# Refining a minibinder against a Campylobacter HTH domain-containing protein

The target is an HTH domain-containing protein from Campylobacter.

Target sequence: MIKLYDELMKNRQLTKSTQLVFYVLNDFYKSSKNTNKHGEKVCRIKSKDIQALLNISQQTVVRAMKALSKAGYIEVSHGYLHVYEIKVLKVFK

Starting binder: QSLEDDARELRNLIRSLRRNLRNFKRRAKSGDPYAEFLVYKTRRILRFLFEMRRYILRLIRKESGGGGGEEEEEEEEEEELEEQ

All structures and effects here are computed rather than measured, with each effect drawn from a model's assessment of the predicted interface.

## K41L

Binder K41, on helix 2, forms a salt bridge with target D27 and rests against target F28 and L53. Changing it to leucine is predicted to diminish binding sharply. The model cannot place this candidate with confidence, so its contacts are unknown. Leucine has no charge to offer D27, which suggests that the salt bridge helps anchor the binder. The starting design remains the baseline.

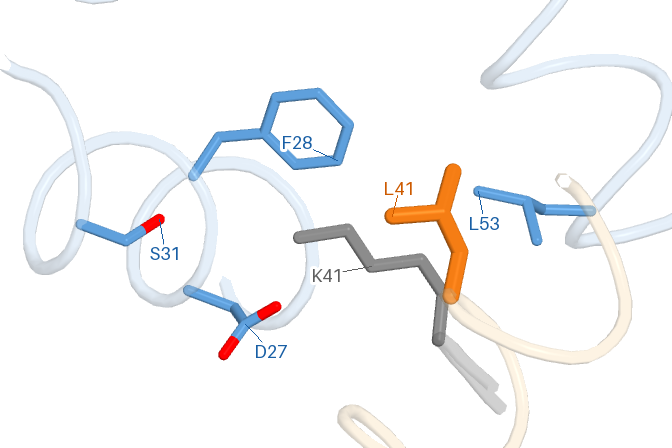
K41L beside target D27, F28, S31 and L53, with the old side chain in gray, the new one in orange and target residues in blue. Dashes in these pictures mark polar contacts in a single prediction; some don't hold up in repeat predictions, and the text doesn't count them.

## N20V

On helix 1, binder N20 only grazes target L53, L54 and N55. Valine here is predicted to diminish binding, and the change is dropped. The binder shifts, leaving V20 brushing target A52 and taking binder L38 off target L53. A branched, nonpolar side chain may suit this spot less well than asparagine's polar amide.

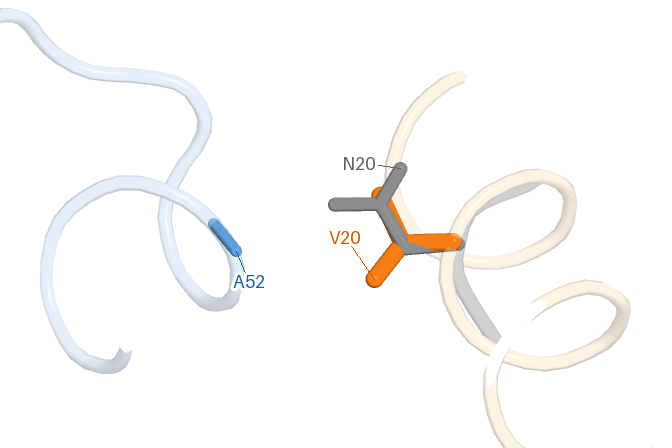
N20V near target A52, with the old binder overlaid on the new pose.

## S64Q

This candidate puts glutamine in place of binder S64, a helix 2 residue with no lasting target contact. Predicted binding is essentially unchanged, so serine stays. Glutamine does not engage the target either, probably because the position lies too far away.

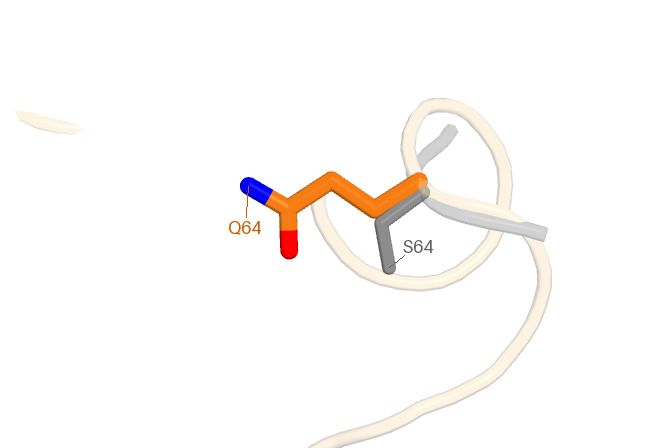
S64Q with the old binder overlaid on the new pose and no target residue close enough to draw.

## D6E

Binder D6, early in helix 1, makes only glancing contact with target M9. Lengthening it to glutamate is predicted to boost binding greatly, and this candidate becomes the baseline. E6 forms salt bridges with target R12 and K16 and also lies against K16. Since the charge is the same, the likely explanation is reach: an extra methylene brings the carboxylate to the target's basic patch.

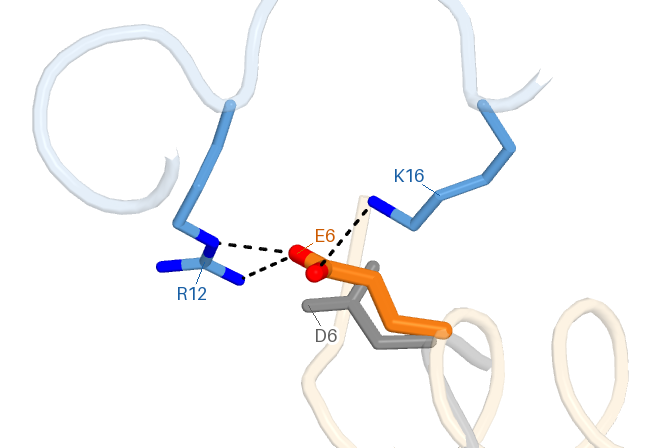
D6E with target R12 and K16, the old binder overlaid on the new pose.

## Y34K

On helix 2, binder Y34 touches target D49 and hydrogen-bonds to it. A change to lysine is predicted to boost binding and joins D6E in the baseline. Yet K34 has no persistent target contact, and binder I56 loses its contact with target M9. The contacts do not explain the gain.

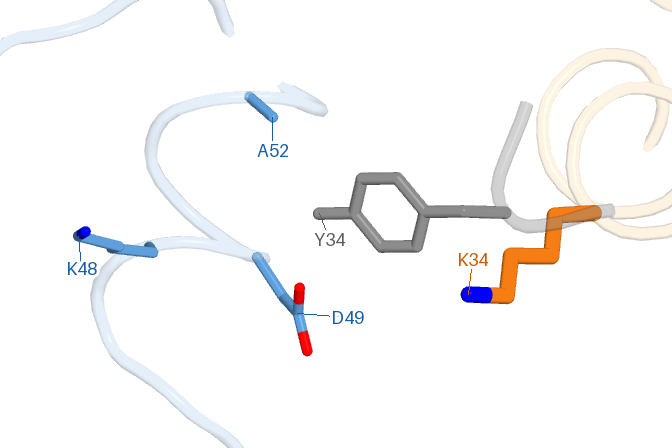
Y34K alongside target K48, D49 and A52.

## Y55V

Binder Y55, on helix 2, leans on target M9 and K10. Substituting the smaller valine leaves predicted binding about level, and the baseline keeps tyrosine. V55 still meets M9, while binder I45 and M52 pick up contacts with target L20 and M9, respectively. The ring appears dispensable, perhaps because nearby packing compensates.

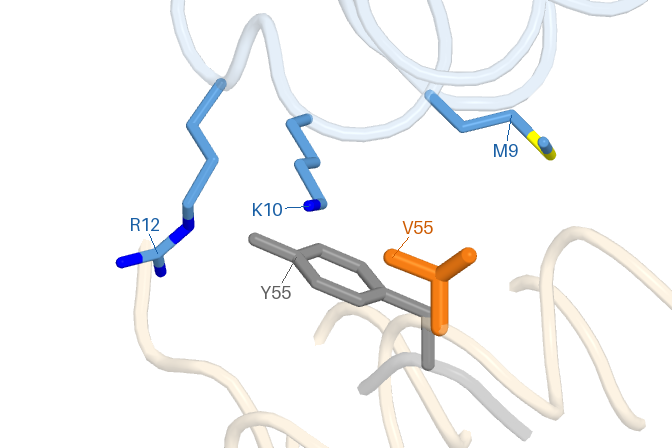
Y55V with target M9, K10 and R12.

## R44H

Binder R44, on helix 2, has a salt bridge with target D27 and a backbone hydrogen bond with target Y23, but sits near the positive charge of target K30. Histidine makes little difference to predicted binding and is not adopted. H44 keeps the hydrogen bond while losing both the salt bridge and the close approach to K30. The lost attraction and relieved repulsion may roughly cancel.

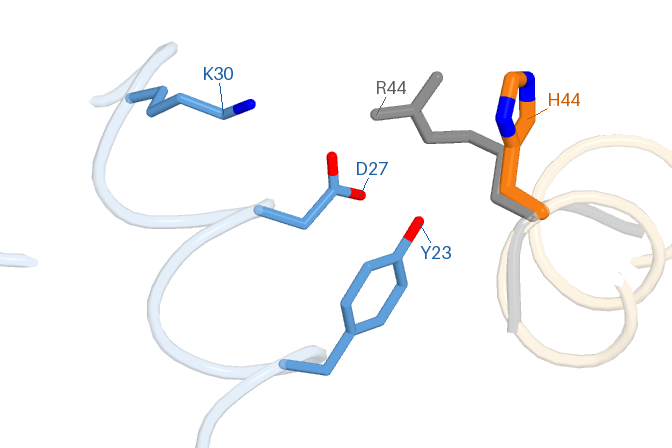
R44H beside target Y23, D27 and K30.

## N20T

In the current baseline, binder N20 hydrogen-bonds to the backbone of target A52. Replacing it with threonine is predicted to diminish binding severely, so asparagine stays. T20 loses that bond and only skims target A52 and N55. Polarity alone seems insufficient: threonine, like valine, is short and branches near the main chain, and probably cannot match the amide's reach.

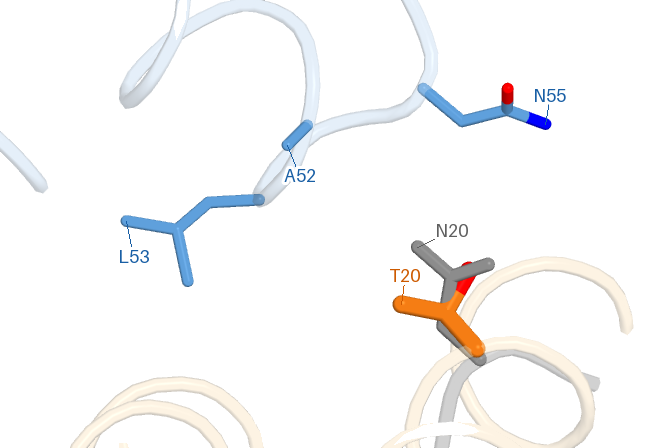
N20T near target A52, L53 and N55.

## Q1Y+Y55D

This candidate puts tyrosine at binder Q1, a terminal loop residue that brushes target R12, and aspartate at binder Y55, which rests on target M9 and K10. The pair is predicted to diminish binding greatly and is discarded. Y1 finds no stable partner, and D55 contacts target Y5 instead of M9 and K10. A charge may be costly on this largely nonpolar surface, but neither change is tested alone.

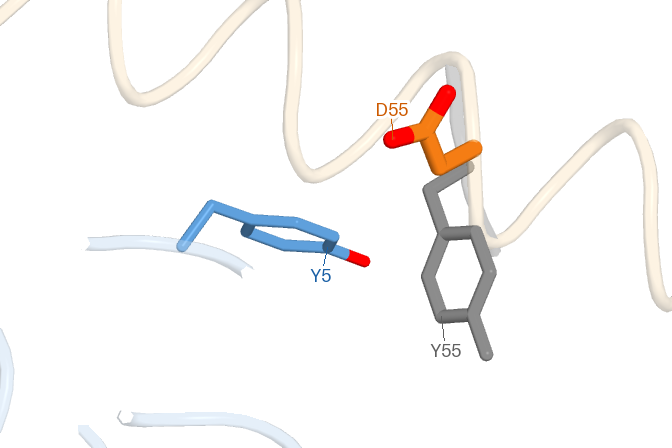
Y55D with target Y5, the old binder overlaid on the new pose.

## L17F+R44I

Binder L17, on helix 1 against target L54, becomes phenylalanine, while binder R44, which bonds with target Y23 and D27, becomes isoleucine. Together they are predicted to diminish binding, and the baseline stands.

F17 still touches L54, and I44 holds on to Y23 but cannot form the salt bridge. Elsewhere, binder N20 loses its bond to target A52, and binder L13 and I45 lose contact with target L20 and Y23, respectively. Since R44H gives up the same salt bridge at no clear cost, these wider disturbances may matter more.

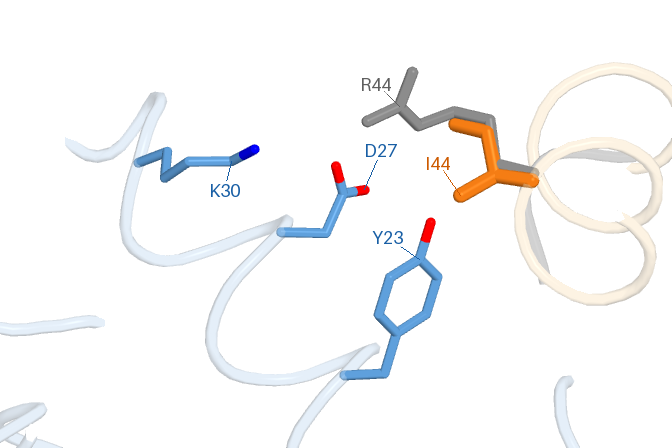
R44I beside target Y23, D27 and K30.

## L17Q+L49E

Here glutamine replaces binder L17, which touches target L54, and glutamate replaces binder L49, which meets target L20 from helix 2. The combination is predicted to boost binding, and both changes enter the baseline.

Q17 hydrogen-bonds to the backbone of target L53, as binder N20 now does too, while E49 maintains the contact with L20. Backbone carbonyls at a helix end often lack partners, so amides plausibly suit this part of the target. The credit cannot be divided between the two changes, however.

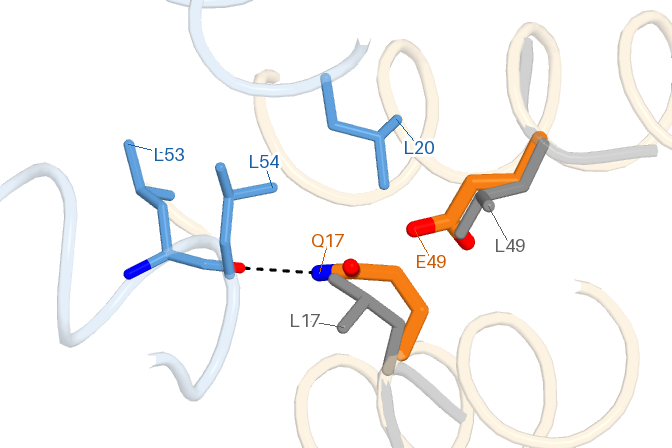
L17Q+L49E with target L20, L53 and L54.

## F48E

Binder F48, on helix 2, nestles among target Y5, L8, M9, L20 and Y23. Glutamate in its place is predicted to diminish binding, so phenylalanine is retained. E48 reaches only Y5 and Y23, and binder R44 loses its hold on target Y23. A smaller, charged side chain probably fills this hydrophobic patch poorly and pays to shed its water.

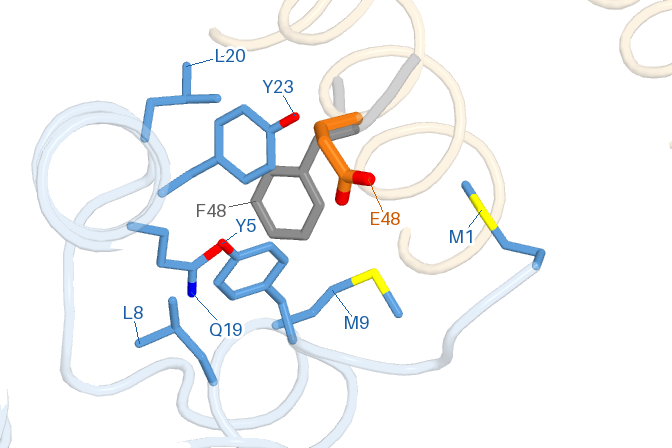
F48E among target Y5, L8, M9, L20, Y23 and their neighbors.

## Y55F

Changing binder Y55 to phenylalanine removes the hydroxyl from the ring that lies against target M9 and K10. Predicted binding holds steady, and the baseline is unchanged. F55 preserves those contacts, suggesting that the hydroxyl adds little, in keeping with the tolerance for valine.

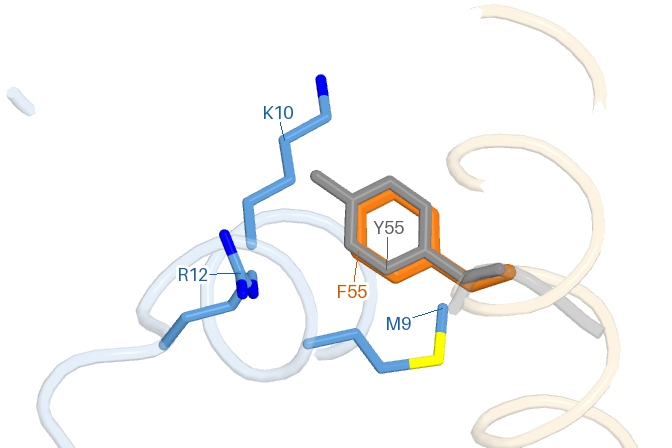
Y55F with target M9, K10 and R12.

## K34Y

Binder K34, which has no regular partner on the target, reverts to the original tyrosine. The predicted effect on binding is neutral, and lysine stays. Y34 regains its hydrogen bond to target D49 without evident benefit. Because reversal does not undo the earlier gain, the advantage of lysine may depend on the surrounding sequence or reflect variation between predictions.

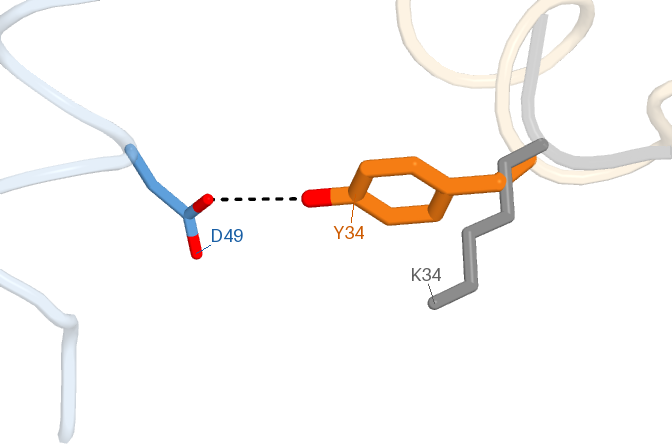
K34Y next to target D49.

## L10F

On helix 1, binder L10 sits against target K16. Enlarging it to phenylalanine is predicted to diminish binding, and the candidate is set aside. F10 still touches K16, and some contacts appear elsewhere, but binder M52 parts from target K16 and Q19, and binder S16 loses its hydrogen bond to target N55. The ring may unsettle the fit of both binder helices.

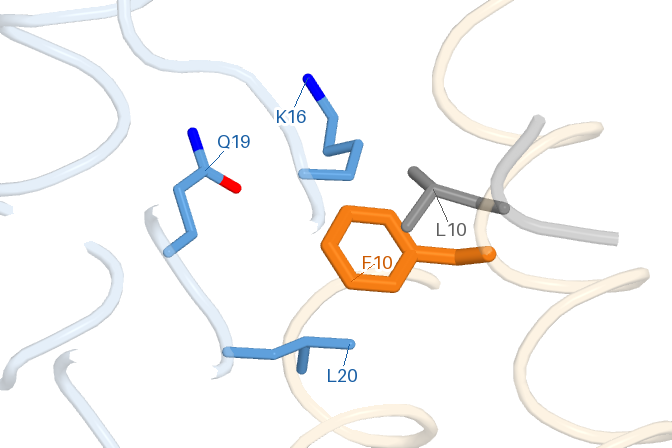
L10F near target K16, Q19 and L20.

## L59F

Binder L59, late in helix 2, has only marginal contact with target R12. Phenylalanine here is predicted to diminish binding, so leucine remains. F59 makes no sustained target contact, while binder F48 loses target L8 and binder M52 gains target M9. An indirect packing effect is possible, but the contacts offer no clear cause.

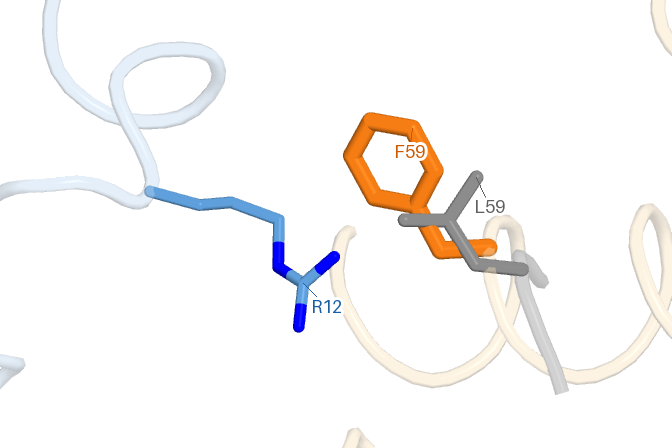
L59F beside target R12.

## The final design

The best design overall is the L17Q+L49E candidate, which carries D6E+L17Q+Y34K+L49E relative to the start. Together these changes are predicted to boost binding greatly, and the interface is modelled with confidence.

Final binder: QSLEDEARELRNLIRSQRRNLRNFKRRAKSGDPKAEFLVYKTRRILRFEFEMRRYILRLIRKESGGGGGEEEEEEEEEEELEEQ

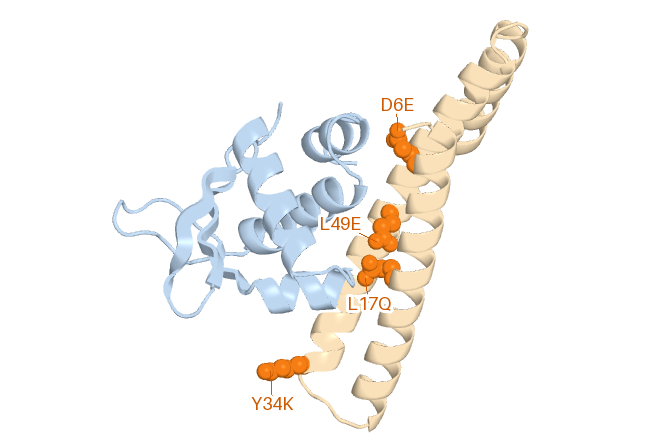
The final complex, with the target in pale blue, the binder in pale orange and side chains that differ from the start as orange spheres.

## What this target wants from a binder

The predictions favor a hydrophobic center. Binder F48 fills the patch around target Y5, L8, M9, L20 and Y23, supported by nonpolar binder residues L13, I45 and M52. Binder F37 and L38 extend the packing to target F28 and L53. Of these positions only 48 is tested, so the other roles rest on modelled contacts.

Around that center, the predictions favor polar side chains with enough reach: glutamate at binder position 6 for target R12 and K16, lysine at 41 for target D27, and asparagine at 20 for the backbone of target A52 and L53. Binder Q17, which bonds to the same stretch of backbone, and E49 are favored as a pair.

Other binder positions look more permissive. Position 55 accepts tyrosine, phenylalanine or valine, 44 accepts arginine or histidine, and 64 accepts serine or glutamine. The preference for lysine at 34 is uncertain.

The predictions argue against leucine at binder position 41, short branched residues at 20, glutamate at 48 and the added bulk of phenylalanine at 10 or 59. Q1Y+Y55D and L17F+R44I are also disfavored, though that evidence applies only to the pairs.